The nanobody in this design covers a patch of a bacterial DUF2513 domain-containing protein made up of helices and neighbouring loops. Two phenylalanines lie on this surface among charged side chains, with lysines, arginines and glutamates close by.

Target sequence: MKRDMDLVRKLLFFFEEKESPRHVAIPPIEGYDDRTIKTHLVLLHDAGLLRCEPVRSRSSERVIYVLPFELTWAGHDFVQTMRSDTLWKKAKTHVLKPGASWSFEILKEWAKQEIKEKLGMSGSS

Starting nanobody: EVQLVESGGGVVQPGGSLRLSCVASRIGYRIRIAAWYRQTPGNQRDWLATIYSFGTAYYADSVKGRFTVSRDNAKNTVYLQMNSLRPEDTALYYCRDSLKGYWGQGTLVTVSS

Predicted starting complex, target first:
């Protein structure tokens, strides 16, 4: 299953909006089936963006699924960095494209440069 | 318990426009994640659009470019602007609080000449 970065963003927005301290096993994200959502929750846990309680296989310690609670500090940074729809569309094309290797730190640095260019801060008078 | 209330439905000719509204029945209740759905007789509800409290919106391909979801957080109201309406847009339109799972009773939109 490929990572769907729009689903990643929607999931992070959901947990930003969530006020309850309880986990939400399957956030209701329109346009996605439960299996796809659950797979992405594991990916968000692995990436350190979502604070979860993992459920592991007894024999392999492999994570089978997660019980997600809230954004981590890094999860909040991701959401704040990628809140602009214009910036998000550019990020999908330039940083998050399929088959490309990226990290949250690369995404943040790219976003800083895009904001500087948009504000005209790359030059001085 | 919170009830969502849709309004703005009616009869309109093909090519016309309508704006639907959604509010919560309880004063002070904030709809954080709102979605619009529609339903024709004998079919399941179809998702149309979702809007988050900060204004980011997502659309089903079937309505992208014709429908715009928006919100006024000061009025705690969610809107669906429907343009270039077609007879196949005739349906009962529902507002949903996607975070809490609340539904409205729906507002009927009829597109006919």

Every structure and binding outcome here comes from computational prediction, not from measurement. Residues are numbered sequentially along each chain, without an antibody numbering scheme.

At the start, the binder's CDR2 rests Tyr52, Phe54 and Thr56 against the target's Phe13, while its Tyr58 meets target Arg9 and Lys10. Binder Arg32 and Ser53 make polar contacts with target Glu17, and binder Ile33 and Leu99 lie against target Phe14. Each mutant is compared with the template, meaning the best design so far.

What does S98D, in the binder's CDR3, do? The mutant is a far poorer predicted binder. Ser98 only grazes the target's Pro28 and Glu30, and with aspartate the model finds no reliable binding arrangement. A likely reason is that the new negative charge repels Glu30 and suits the nonpolar proline ring badly.

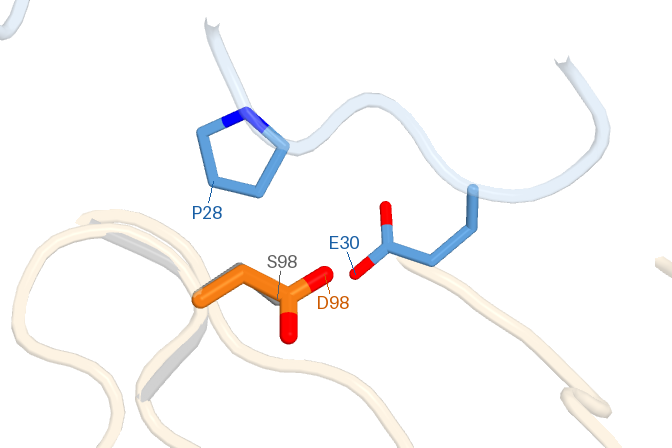
S98D laid onto the template's pose near Pro28 and Glu30, with the old side chain gray, the new one orange and target residues blue. These views use one predicted model apiece and draw its polar contacts as dashes; the text goes by what most predictions agree on, which may be fewer bonds.

How does T56W, in CDR2, compare? It is superior by the score. Thr56 touches only the target's Phe13, whereas Trp56 lies against Arg9, Lys10 and Phe13 and hydrogen-bonds to Asp85. The broad indole probably helps by covering both an aromatic ring and the long stems of basic residues, while offering an NH donor. Binder Tyr52 also gains a hydrogen bond to the Lys10 backbone, and Tyr58 loses its bond to Arg9. This mutant becomes the template.

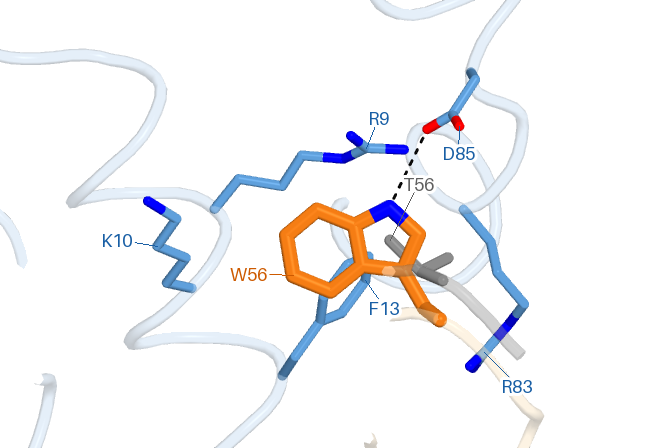
T56W with target Arg9, Lys10, Phe13, Arg83 and Asp85.

What follows from Y58F, further along CDR2? The replacement is predicted to be severely damaging. Tyr58 rests on the target's Lys10, and phenylalanine keeps the ring, yet the complex can no longer be modelled with confidence. The hydroxyl appears to matter, although the packing contact alone does not explain why.

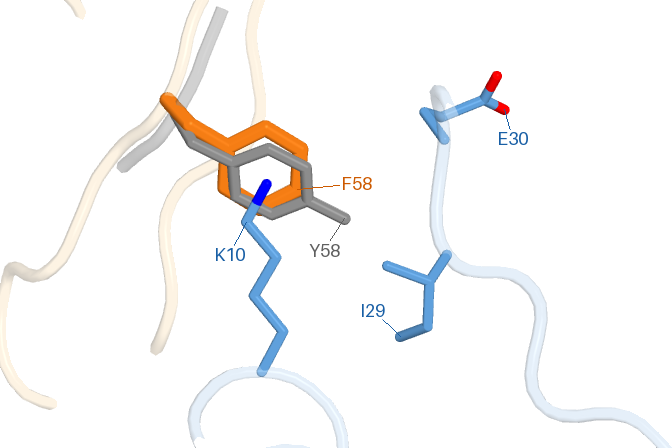
Y58F with target Lys10, Ile29 and Glu30.

And Y58L at the same position? This mutant is far inferior by the score. Leucine offers the target's Lys10 neither a flat ring nor a polar tip, and no dependable pose emerges. Hydrophobic bulk alone seems insufficient here.

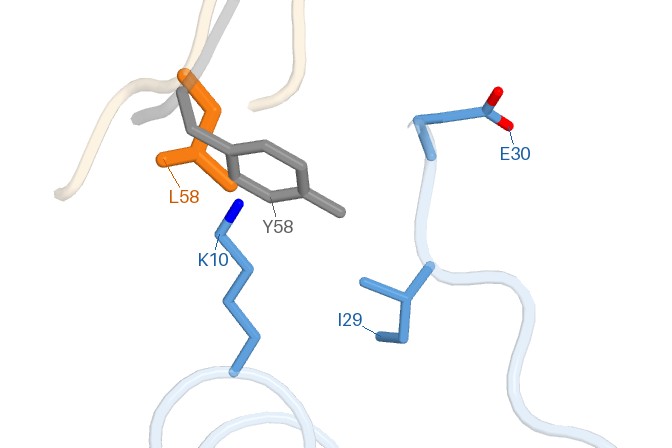
Y58L with target Lys10, Ile29 and Glu30.

How does the CDR2 replacement F54L fare? It gives a poorer predicted binder. Phe54 sits against the target's Phe13 and Arg83, but Leu54 merely brushes Glu17 and Arg83. Binder Tyr52 picks up a contact with Phe14, which does not make up the difference. An aromatic face probably fits against the phenyl ring and the arginine better than a branched chain does.

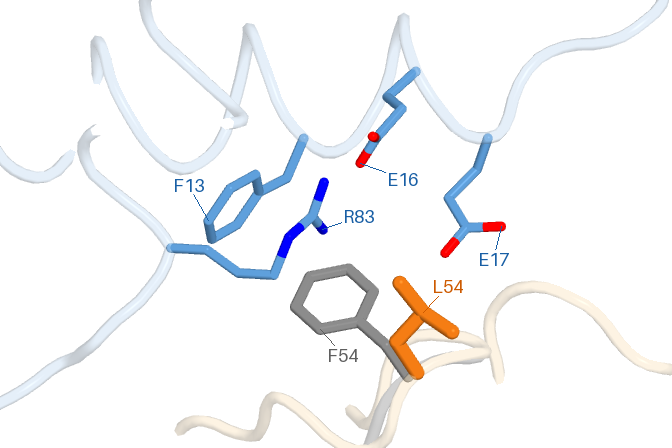
F54L with target Phe13, Glu16, Glu17 and Arg83.

What is the effect of S53K, also in CDR2? The mutant is much inferior by the score. Ser53 hydrogen-bonds to the target's Glu17 through both backbone and side chain. Lys53 retains only the backbone bond, and binder Arg32 loses its salt bridge to Glu17. Although lysine complements glutamate in charge, its length probably disrupts a close arrangement that a small hydroxyl fits.

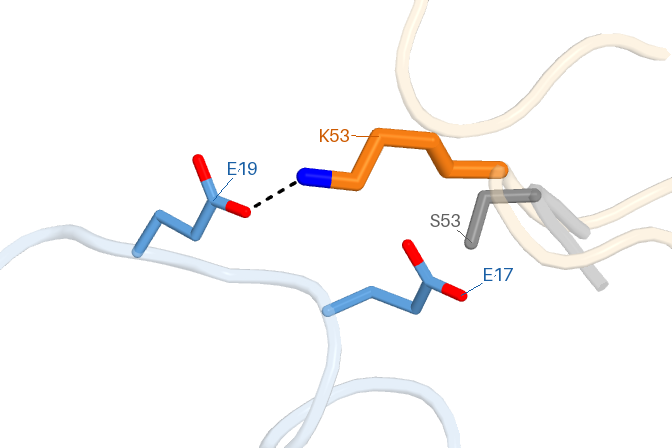
S53K with target Glu17 and Glu19.

What happens with F54V? It is predicted to be highly damaging. The phenylalanine's contacts with target Phe13 and Arg83 give way to a complex with no trustworthy pose. Valine is shorter than leucine and presumably falls further short of spanning those two residues.

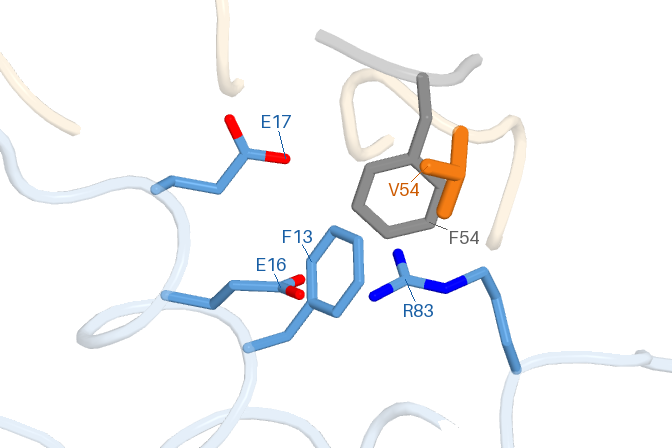
F54V with target Phe13, Glu16, Glu17 and Arg83.

How does Y52F, in CDR2, turn out? The mutant is a better predicted binder. Phe52 keeps the tyrosine's packing against target Phe13 and Glu17 but gives up the hydrogen bond to the Lys10 backbone. Around target Glu30, binder Thr50 and Tyr58 gain hydrogen bonds while Tyr37 loses a packing contact. The ring appears to be the useful part, and dropping the hydroxyl may let the interface settle differently. Y52F joins T56W in the template.

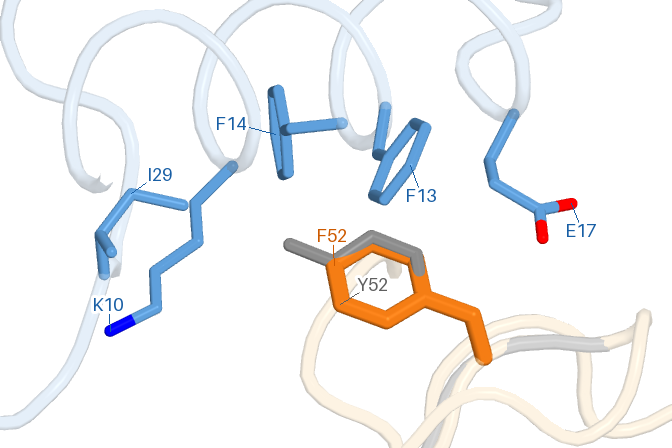
Y52F with target Lys10, Phe13, Phe14, Glu17 and Ile29.

What does Y58V do in this template? It yields a far poorer predicted binder. Tyr58 now lies on the target's Lys10 and hydrogen-bonds to both the backbone and side chain of Glu30. Valine lacks the reach and the hydroxyl for that role, which may be why the model cannot place the binder with confidence.

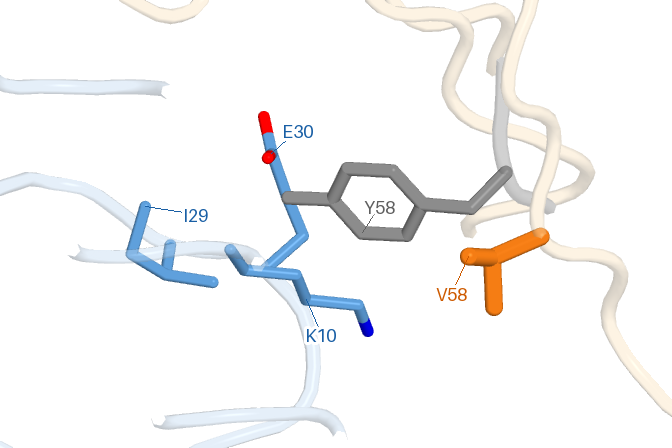
Y58V with target Lys10, Ile29 and Glu30.

What about S98I, in CDR3? The replacement is predicted to be advantageous. Where serine scarcely reaches the target's Pro28 and Glu30, isoleucine packs against Pro28. Binder Tyr37 regains its packing with Glu30 and Leu99 adds contact with Glu17, although Thr50 and Tyr58 lose their bonds to the Glu30 side chain. Together with the aspartate result, this suggests that the proline favors a nonpolar partner. Ile98 is carried forward with Phe52 and Trp56.

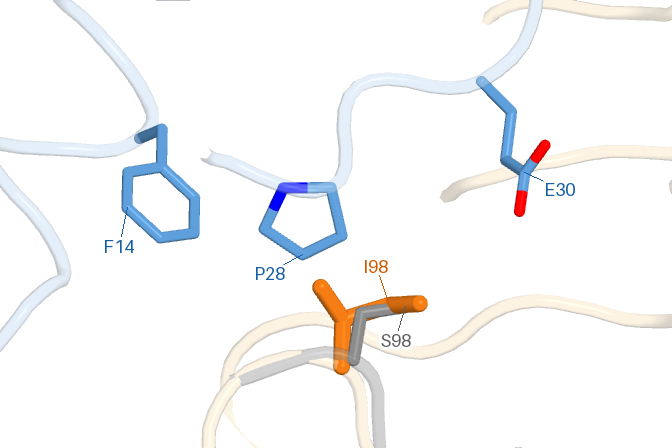
S98I with target Phe14, Pro28 and Glu30.

How does F54S compare with the new template? It is far inferior by the score. Ser54 loses the phenylalanine's packing on target Phe13 and Arg83 and makes only a glancing contact with Glu17. So small and polar a side chain probably leaves that surface uncovered.

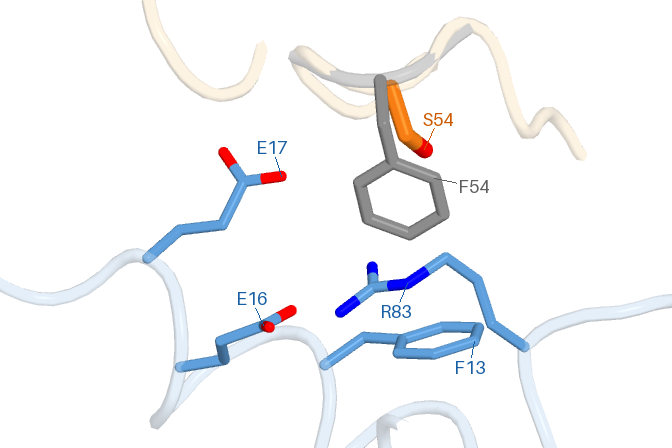
F54S with target Phe13, Glu16, Glu17 and Arg83.

And F54Y? This mutant is a poorer predicted binder. Tyr54 still rests against the target's Arg83 but no longer against Phe13. The added hydroxyl may shift the ring, so being aromatic does not seem to be enough.

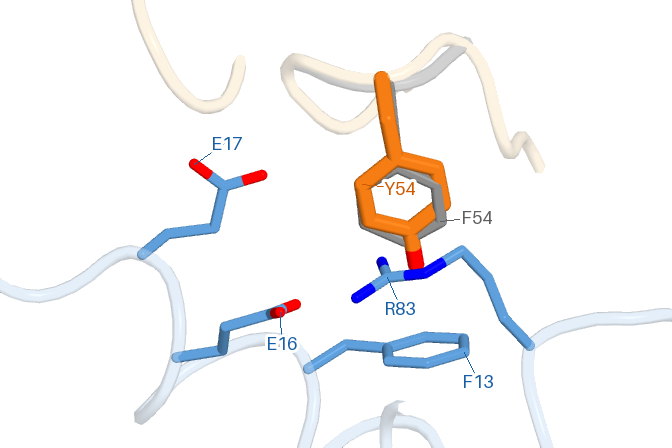
F54Y with target Phe13, Glu16, Glu17 and Arg83.

What comes of Y58R? The replacement is predicted to be very damaging. In the template, Tyr58 contacts the target's Lys10 and hydrogen-bonds to the Glu30 backbone, while the mutant has no convincing pose. Arginine can donate hydrogen bonds, but it would bring positive charge close to target Arg9 and Lys10, a plausible source of repulsion.

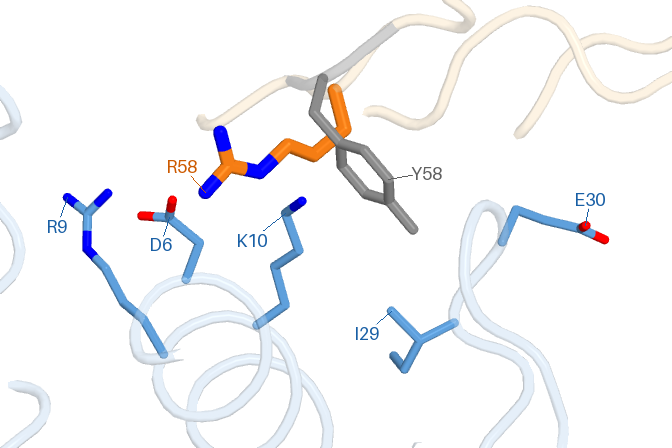
Y58R laid onto the template's pose near target Asp6, Arg9, Lys10, Ile29 and Glu30.

Where does Y58N stand? It is inferior by the score. Asn58 only skims the target's Lys10 and lacks the bond to the Glu30 backbone, and binder Ile98 loses its contact with Pro28. The setback is milder than with phenylalanine, leucine, valine or arginine. An uncharged polar group may therefore be partly acceptable, even without tyrosine's reach.

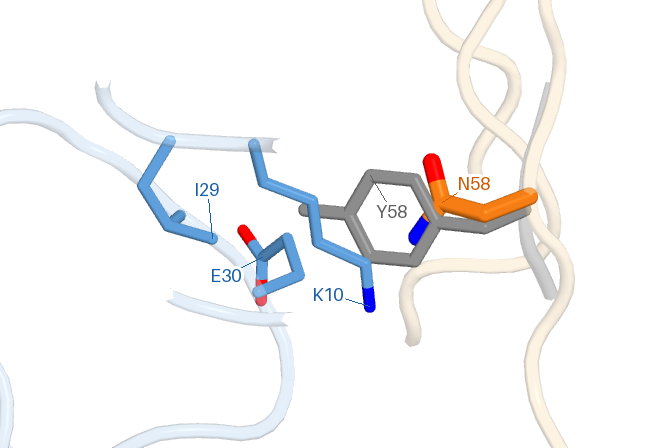
Y58N with target Lys10, Ile29 and Glu30.

What does F54Q bring about? The mutant is a much poorer predicted binder. With an amide replacing the ring that meets target Phe13 and Arg83, the predicted docking becomes unreliable. Leucine and tyrosine cost less than valine, serine or glutamine, which suggests that the position needs both size and a nonpolar surface.

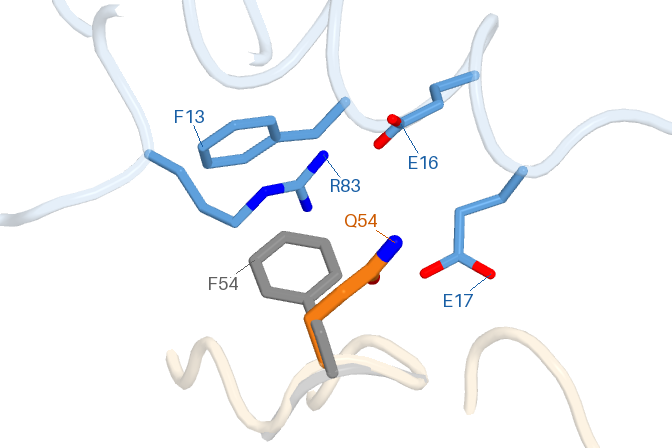
F54Q laid onto the template's pose near target Phe13, Glu16, Glu17 and Arg83.

How does F52R fare? It is predicted to be strongly damaging. Phe52 lies against the target's Phe13 and Glu17, and with arginine no binding mode is clearly supported. Despite the nearby glutamate, a flexible charged chain is probably a poor substitute for a ring beside the target's phenylalanines.

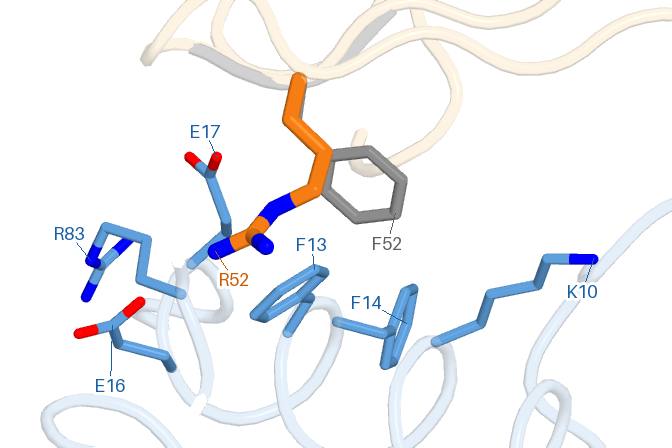
F52R laid onto the template's pose near target Lys10, Phe13, Phe14, Glu17 and Arg83.

What does R32K, in CDR1, change? It is predicted to be tolerated, scoring about the same as the template. Arg32 forms salt bridges with the target's Glu17 and Glu19. Lys32 keeps the Glu19 bridge, packs against both glutamates and hydrogen-bonds to the Glu17 backbone, while binder Tyr58 gains packing with Glu30. Either positive side chain seems to suit this acidic spot, and the template keeps arginine.

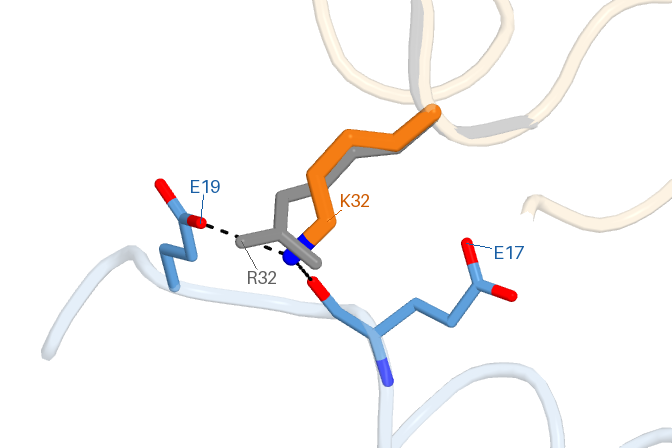
R32K with target Glu17 and Glu19.

The best design overall carries Y52F, T56W and S98I. It is a far better predicted binder than the starting nanobody, and its interface is modelled with confidence.

Final nanobody: EVQLVESGGGVVQPGGSLRLSCVASRIGYRIRIAAWYRQTPGNQRDWLATIFSFGWAYYADSVKGRFTVSRDNAKNTVYLQMNSLRPEDTALYYCRDILKGYWGQGTLVTVSS

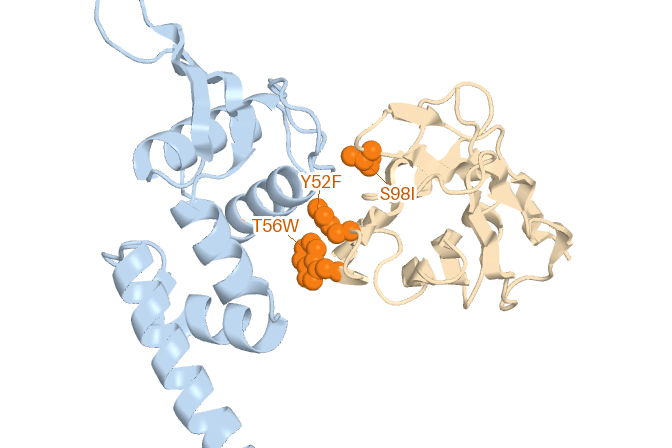
The whole final complex, with the target pale blue, the binder pale orange and the side chains changed from the start as orange spheres.

The predictions favor an aromatic CDR2 around the target's Phe13. They prefer phenylalanine at binder positions 52 and 54, and tryptophan at 56, where it also reaches target Arg9, Lys10 and Asp85. At 58 they favor tyrosine, whose ring and hydroxyl appear to link target Lys10 with Glu30. The target's Glu17 and Glu19 are suited by a small hydrogen-bonding serine at 53 and arginine or lysine at 32, and its Pro28 by nonpolar isoleucine at 98. Binder Ile33 and Leu99 against Phe14, and framework Tyr37 and Trp47 against Glu30, complete the modelled interface, though none of these is varied.

The predictions disfavor aspartate at 98, lysine at 53, arginine at 52, and every tested substitute for Phe54 or Tyr58. On this charged surface, a nearby opposite charge is not reason enough to give up a well-fitted ring or a short hydrogen-bonding side chain.